# Changes to an antibody Fv against an LprI-like domain

The target is the lysozyme inhibitor LprI-like N-terminal domain-containing protein from Gammaproteobacteria.

Target sequence: MLPAVLSAGEDRCKDPITTPDINYCAYQEVLAAEEVMDRYLAASRERFAEEPEVVAAIDTAQESWLEYRDKHCGSVYTLWSGGSVRGLMANQCRLDSTEHRTYELWQAFLTFMDSTPPVLPEPKRDSE

Starting Fv, with each chain numbered sequentially: VH: EVQLVESGGVLVKPGGSLKLSCAASGFSFTSYKMSWVRQTPEKRLEWVATISAVTSKTYYTDDVKGRFTVSRDNARNNLFLQMSHLRSEDTGIYYCSRGGEQGGLEFWGRGTTLTVSS VL: DIQMTQSPTSLSVSVGETVTITCRISENVDNKLAWYQQKEGKSPQLLVYAADRLMDGVPSRFSGSGSGTQYSLKINSLQSEDFGNYYCQHNYKDRITFGGGTKVEIK

Folding the sequences together gives this model.
Amino acid sequence: MLPAVLSAGEDRCKDPITTPDINYCAYQEVLAAEEVMDRYLAASRERFAEEPEVVAAIDTAQESWLEYRDKHCGSVYTLWSGGSVRGLMANQCRLDSTEHRTYELWQAFLTFMDSTPPVLPEPKRDSE
Amino acid sequence: EVQLVESGGVLVKPGGSLKLSCAASGFSFTSYKMSWVRQTPEKRLEWVATISAVTSKTYYTDDVKGRFTVSRDNARNNLFLQMSHLRSEDTGIYYCSRGGEQGGLEFWGRGTTLTVSS
Amino acid sequence: DIQMTQSPTSLSVSVGETVTITCRISENVDNKLAWYQQKEGKSPQLLVYAADRLMDGVPSRFSGSGSGTQYSLKINSLQSEDFGNYYCQHNYKDRITFGGGTKVEIK
Repeated sequence: MLPAVLSAGEDRCKDPITTPDINYCAYQEVLAAEEVMDRYLAASRERFAEEPEVVAAIDTAQESWLEYRDKHCGSVYTLWSGGSVRGLMANQCRLDSTEHRTYELWQAFLTFMDSTPPVLPEPKRDSE
Repeated sequence: EVQLVESGGVLVKPGGSLKLSCAASGFSFTSYKMSWVRQTPEKRLEWVATISAVTSKTYYTDDVKGRFTVSRDNARNNLFLQMSHLRSEDTGIYYCSRGGEQGGLEFWGRGTTLTVSS
Repeated sequence: DIQMTQSPTSLSVSVGETVTITCRISENVDNKLAWYQQKEGKSPQLLVYAADRLMDGVPSRFSGSGSGTQYSLKINSLQSEDFGNYYCQHNYKDRITFGGGTKVEIK
């Protein structure tokens, strides 16, 4: 499989040209975005750790969001089913959705109503 | 790269207990459902249990309900299967697998072998 | 409970032939049907998910099709590395079921 073929640090993603390299690199961006999201989720849970009902609500929403992302980006894959770019479009969908989710977690749980600096920096917005 | 490494399979007598482990690396563990699948000596694949990514909601095949408990440690990227009241029918290779898109099991470990015999 | 019938149980074929393996399911599923290949001494590997979506790196001679209660895996112009066991699997209402398997071996 593509993940098993490549070790970390190879230049396949510097200027990917072939369809397998393009798809692999899009997948790697999703994994990196998921790692960032995991960090913001963990920080959100930590900030509200003494309020277990808040943590449970965060976890329930995150579980539902994972199912939503799978179904939504599955529908994007289906939209492009006649083209060679279907895998890329679905991975772009997953990347954008994941980066936006990180922003949602940050905005809801890691900021303050006053000028106190956020618990973690503002993440990249999907509009950029 | 995604890696899943199972351990803990041994020879156990009927009625015994055993805990299997799966160490995961190379991905955000909390973003994925995890499953145990076993392969019988006859080469049939049998789903055993699944645990959800975040809320640790569990699902079991009927044969193992009440005997097996799946659990996960998201802080340490470990998946577990606690087994009790083992039967000869539980003999097989136990695979740890990562759930993927649309219910596919995208990555599998190498398996750990459990033999339940007198 | 979901019943799943995979056929044929085995095939004896030559390199270059076309192979079709079929999986029938007792209830309509929402295309959460997957196909796996397992070579001797190895773990299963996902080939096809969501009925017709090839995993990256899977040769284009493999294709999945079907909907509802009947699904197929097709191998066009079978190659020597394609011999092994094949399994269908569905995921429905939080349960996973595997087909009984199909052994594809050299004639």

All structures and binding effects described here are computed predictions of the complex, not measurements.

## Step 1: heavy R98Q

Replacing heavy R98 in CDR-H3 with glutamine has a negative predicted effect. The arginine hydrogen bonds to target Y27, whereas the shorter, neutral glutamine finds no lasting partner. Light D56 also stops packing against target N23. The cost could come from the lost reach, the lost charge or both, and the parent sequence keeps its arginine.

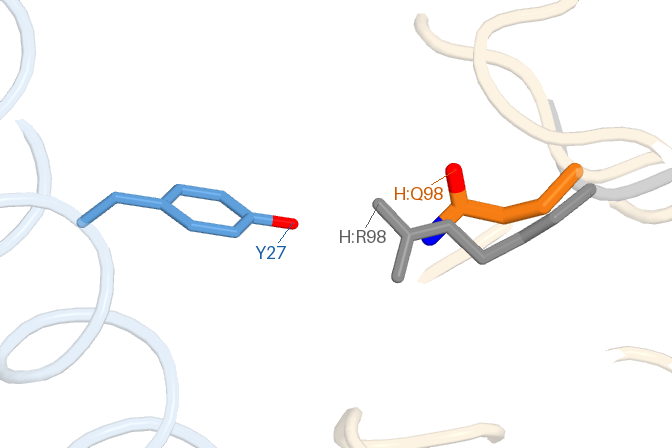
Heavy R98Q beside target Y27, with the old side chain in gray, the new one in orange and target residues in blue. Only one of the repeated predictions is pictured each time, with dashes for its possible hydrogen bonds; the text counts only contacts that most of the models share.

## Step 2: light R53N

The predicted effect of light R53N, in CDR-L2, is neutral. The arginine lies against target Y77 and hydrogen bonds to target T78 and the backbone of target G74. Asparagine keeps the Y77 packing but hydrogen bonds to target R86 instead. The pose shifts, bringing light Y49 against Y77 as well. The new contacts seem to make up for the old ones without surpassing them, so the change is not adopted.

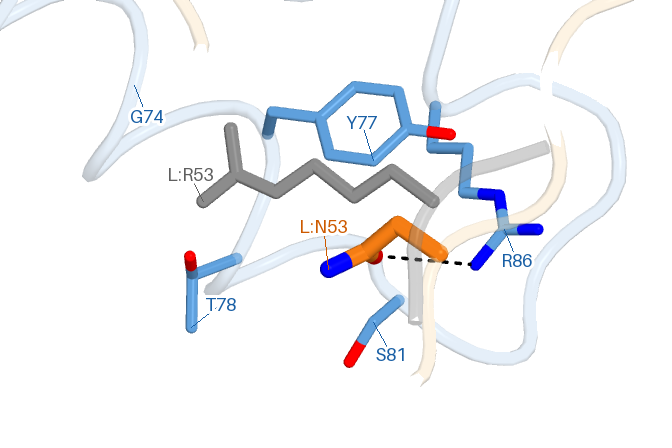
Light R53N with target G74, Y77, T78, S81 and R86.

## Step 3: heavy S31K + heavy E101R

Together, heavy S31K + E101R have a strongly negative predicted effect, and the complex can no longer be modelled with confidence. In the parent sequence, heavy S31 in CDR-H1 only grazes target E34, M37 and L66, while heavy E101 in CDR-H3 forms a salt bridge with target R94.

Arginine at heavy 101 would turn that attraction into repulsion, and lysine at heavy 31 may be too long for the space available. Either could be responsible, and both are dropped.

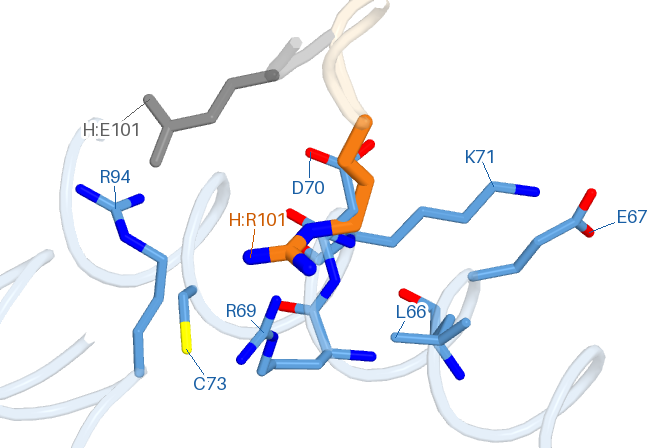
Heavy E101R, overlaid on the parent pose, with target L66, E67, R69, D70, K71, C73 and R94.

## Step 4: light R53V

For light R53V, the predicted effect is strongly negative, with no reliable placement of the Fv on the target. Valine is short and branches close to the backbone. It cannot make the side-chain hydrogen bonds available to arginine or asparagine, and it may fit poorly against the ring of target Y77. Hydrophobicity alone appears insufficient here, and arginine stays.

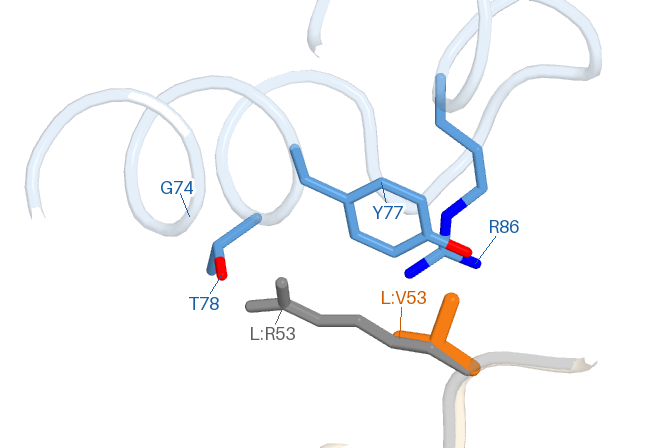
Light R53V, overlaid on the parent pose, with target G74, Y77, T78 and R86.

## Step 5: heavy K33R

Although heavy K33R preserves the positive charge in CDR-H1, its predicted effect is strongly negative. No dependable pose emerges. Heavy K33 has no persistent target contact at this stage, so the contacts do not explain the result. The broader guanidinium group may not fit where the lysine's amine does. The change is discarded.

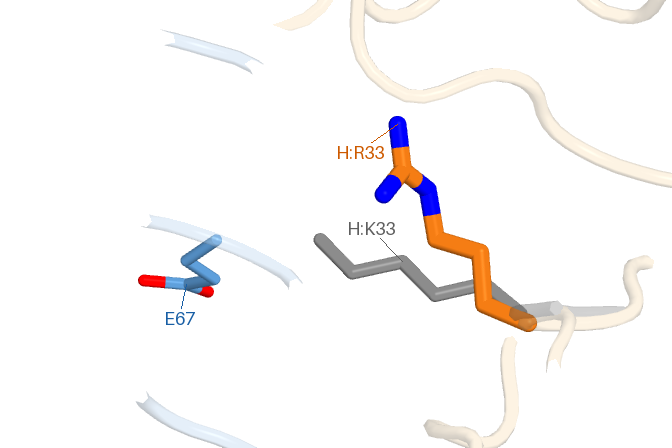
Heavy K33R, overlaid on the parent pose, near target E67.

## Step 6: light R53W + light R95I

The pair light R53W + R95I has a positive predicted effect. Tryptophan gives up the arginine's hydrogen bonds to target G74 and T78, and packs against target Y77, G87 and A90. A broad, flat ring suits such a patch, where glycine and alanine leave the helix surface open.

The pose shifts and neighbouring CDR-L2 residues find partners. Light D52 gains a hydrogen bond to target Y77 and a salt bridge with target R86. Light D56 leaves its packing on target N23 and pairs with target R12.

Light 95, in CDR-L3, makes no sustained target contact as either arginine or isoleucine. Tryptophan is therefore the more obvious candidate for the gain, but it is not tested alone, and an indirect contribution from isoleucine remains possible. Both changes enter the parent sequence.

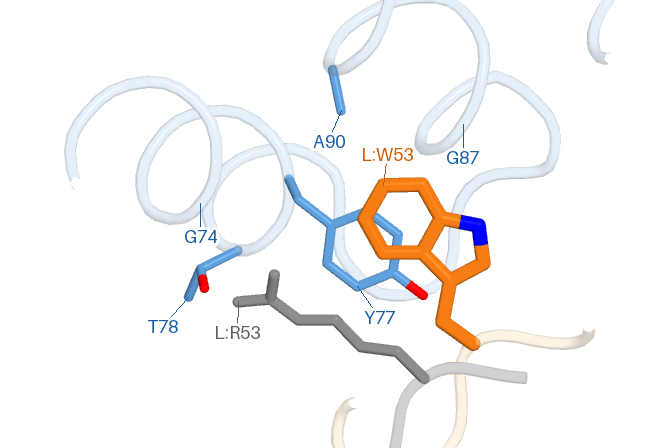
Light R53W with target G74, Y77, T78, G87 and A90.

## Step 7: heavy R98K

With lysine in place of heavy R98, the predicted effect is positive. The hydrogen bond to target Y27 fades to a marginal contact, so direct contacts do not account for the gain.

Both glutamine and lysine give up this bond, yet only lysine improves on arginine. Although they are tested in different backgrounds, this suggests that the positive charge matters more than the bond, perhaps because much of the target site is acidic. Heavy K98 is carried forward.

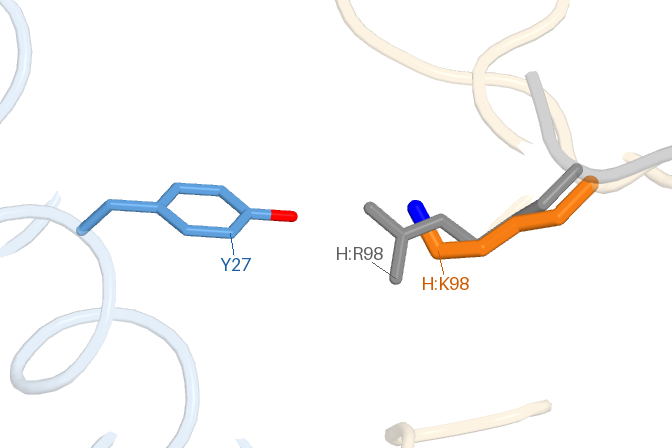
Heavy R98K beside target Y27.

## Step 8: heavy Q102E + light W53R

Combining heavy Q102E + light W53R gives a strongly negative predicted effect. Heavy Q102 in CDR-H3 hydrogen bonds to target D70 through both backbone and side chain. Glutamate has nearly the same shape, but lacks the amide donor and places a negative charge next to that aspartate.

Meanwhile, arginine at light 53 keeps the packing on target Y77 and regains the bond to target T78, but does not cover target A90 as tryptophan does. The salt bridge from light D52 to target R86 disappears, as does a hydrogen bond from heavy S28 to target D38. Heavy E101 now packs against target D70. Charge repulsion and reduced packing are both plausible causes, and this step cannot separate them. Neither change is kept.

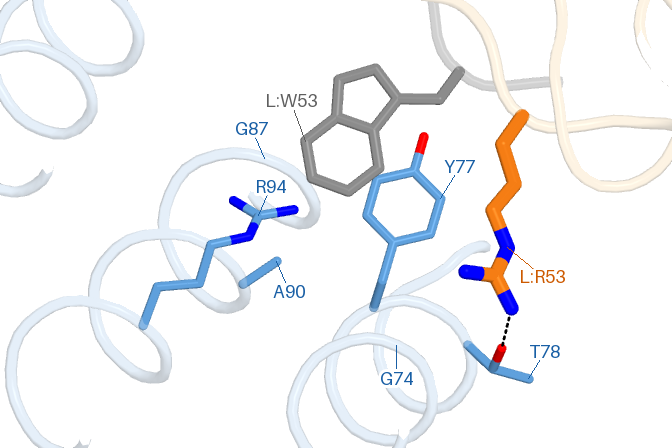
Light W53R with target G74, Y77, T78, G87, A90 and R94.

## Step 9: heavy S31E

On its own, heavy S31E has a strongly negative predicted effect and leaves the pose unresolved. The serine sits at the edge of contact with target E34, M37, D38 and L66. Glutamate would bring extra bulk and a negative charge close to E34 and D38.

The lysine in step 3 also accompanies a loss of pose, so limited room may matter as well as charge, although that change is not isolated. The parent sequence retains serine.

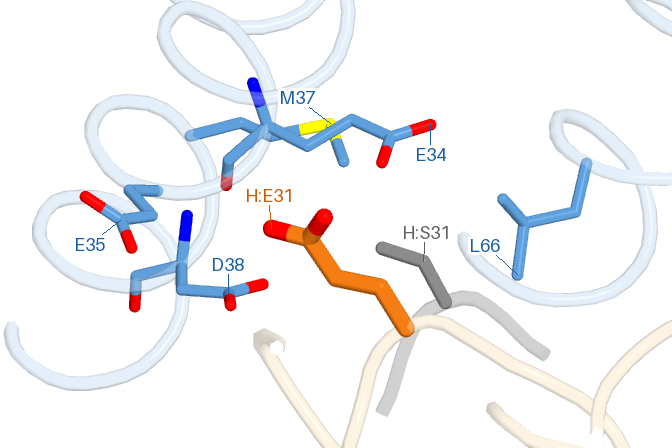
Heavy S31E, overlaid on the parent pose, with target E34, E35, M37, D38 and L66.

## Step 10: heavy E101Y

A positive predicted effect follows from heavy E101Y. The glutamate packs against target R94 and forms a salt bridge with it, but also lies close to the like charge of target D70. Tyrosine gives up the salt bridge and packs against both residues. In the framework, light Y49 gains a hydrogen bond to target R94.

Between an acid and a base, either charge on the binder risks repelling one neighbour. A neutral aromatic ring can rest against both, which plausibly outweighs the lost salt bridge. Heavy Y101 joins the parent sequence.

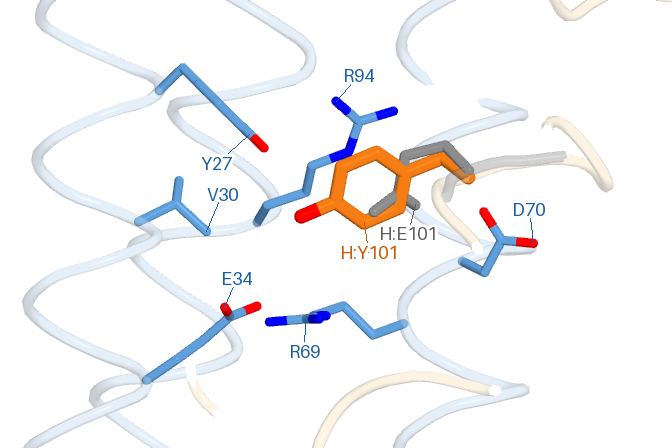
Heavy E101Y with target Y27, V30, E34, R69, D70 and R94.

## Step 11: heavy Y32I

The predicted effect is strongly negative when heavy Y32 in CDR-H1 becomes isoleucine. Tyrosine both packs against target E34 and hydrogen bonds to it, while isoleucine makes no stable target contact. The backbone bond from heavy A53 to target E63 is also lost, along with the packing of heavy Y101 on target D70. With losses in all the heavy CDRs, the tyrosine appears to help seat the whole chain, and it stays.

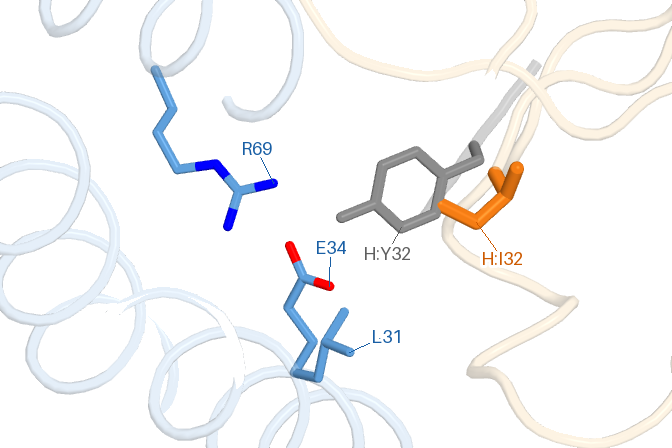
Heavy Y32I with target L31, E34 and R69.

## Step 12: heavy K33H

Histidine at heavy 33 also has a strongly negative predicted effect. In the current parent sequence, heavy K33 forms a salt bridge with target E67, which the shorter, mostly uncharged histidine does not replace. Heavy S31 gains packing on target L66, but heavy T30 loses its hydrogen bond to target D38, and heavy S52 and A53 lose theirs to target E63.

Since arginine fares badly here too, the position seems to need lysine's slender shape along with its charge. Lysine is retained.

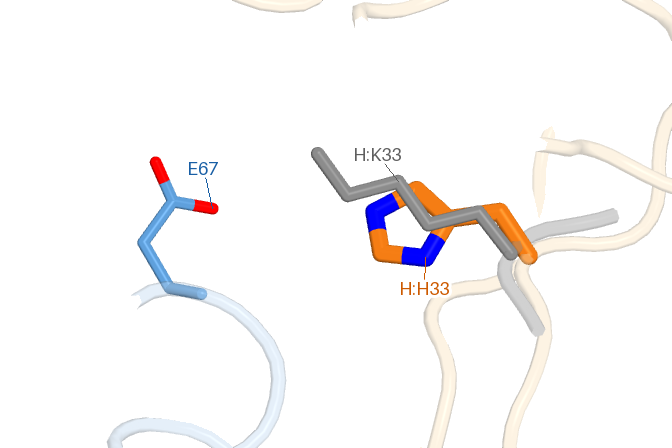
Heavy K33H near target E67.

## Step 13: heavy Y32F + heavy Y101E

For heavy Y32F + Y101E, the predicted effect is strongly negative, and no credible pose remains. Phenylalanine keeps the ring at heavy 32 but lacks the hydroxyl that bonds to target E34. Glutamate at heavy 101 removes the aromatic packing on target D70 and R94.

Heavy Y101E alone would simply restore the sequence from step 7, which has a well-defined pose. Heavy Y32F is the only difference from that sequence, so the loss of pose points to the missing hydroxyl. Both tyrosines stay.

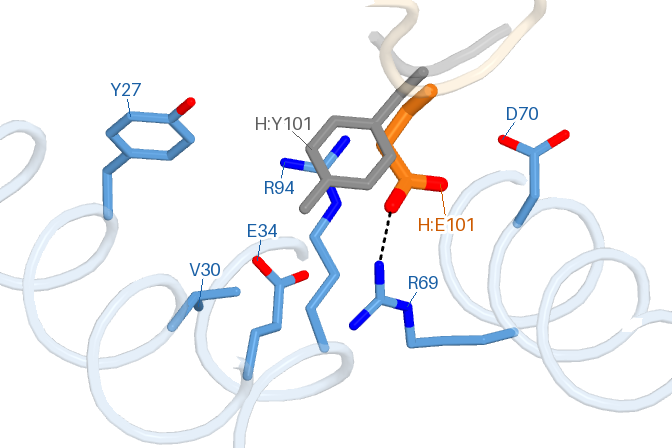
Heavy Y101E, overlaid on the parent pose, with target Y27, V30, E34, R69, D70 and R94.

## Step 14: heavy K57H

Heavy K57H, in CDR-H2, is essentially neutral in its predicted effect. Lysine only brushes target E63, and histidine has no regular target contact. Heavy S52 loses its hydrogen bond to E63 and heavy V54 its packing there, perhaps at little cost because the rest of the loop still holds that glutamate. The change is not adopted.

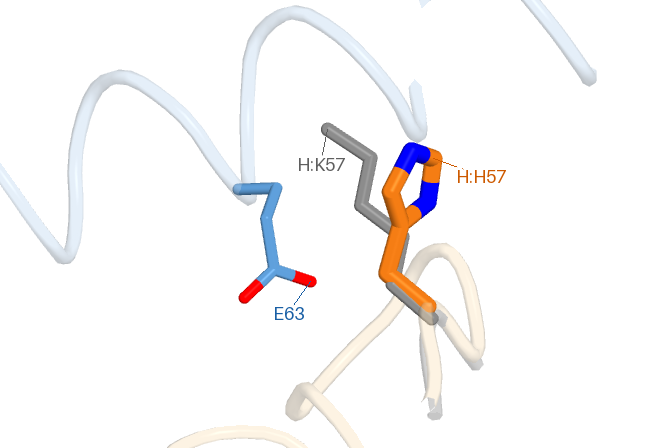
Heavy K57H near target E63.

## The resulting design

The best design is the one from step 10, carrying heavy R98K + E101Y and light R53W + R95I. Its predicted binding is far better than that of the starting Fv, and its interface is modelled with confidence.

Final sequence: VH: EVQLVESGGVLVKPGGSLKLSCAASGFSFTSYKMSWVRQTPEKRLEWVATISAVTSKTYYTDDVKGRFTVSRDNARNNLFLQMSHLRSEDTGIYYCSKGGYQGGLEFWGRGTTLTVSS VL: DIQMTQSPTSLSVSVGETVTITCRISENVDNKLAWYQQKEGKSPQLLVYAADWLMDGVPSRFSGSGSGTQYSLKINSLQSEDFGNYYCQHNYKDIITFGGGTKVEIK

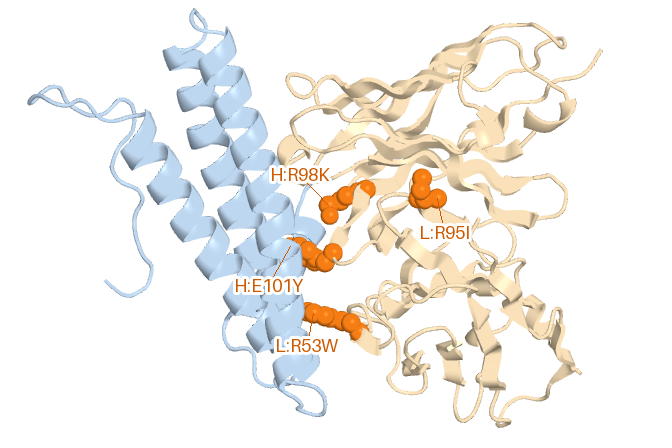
The final complex, with the target in pale blue, the Fv in pale orange and side chains that differ from the start as orange spheres.

## What this target wants from a binder

The predictions favor hydrogen-bond donors along the target's acidic helical surface. Heavy S28 and T30 meet target D38, heavy Y32 meets target E34, and heavy Q102 meets target D70. Heavy S52 through T55 surround target E63, with heavy V54 also packing on target D59 and Q62. Among the residues tried, heavy 32 needs tyrosine with its hydroxyl, heavy 33 needs lysine opposite target E67, and heavy 31 is best left small. Lysine is also preferred at heavy 98, despite little direct contact.

Where the surface is open or mixed in charge, the predictions favor aromatic rings. Tyrosine at heavy 101 spans target D70 and R94. Tryptophan at light 53 covers target Y77, G87, A90 and R94, though its benefit is seen only together with light I95. Acidic residues suit the nearby arginines, with light D52 pairing with target R86 and light D56 with target R12.

The predictions argue against acids beside target E34, D38 or D70, valine at light 53, and a neutral glutamine at heavy 98. Even conservative replacements at heavy 32 and 33 are costly, whereas heavy 57 tolerates histidine without gain.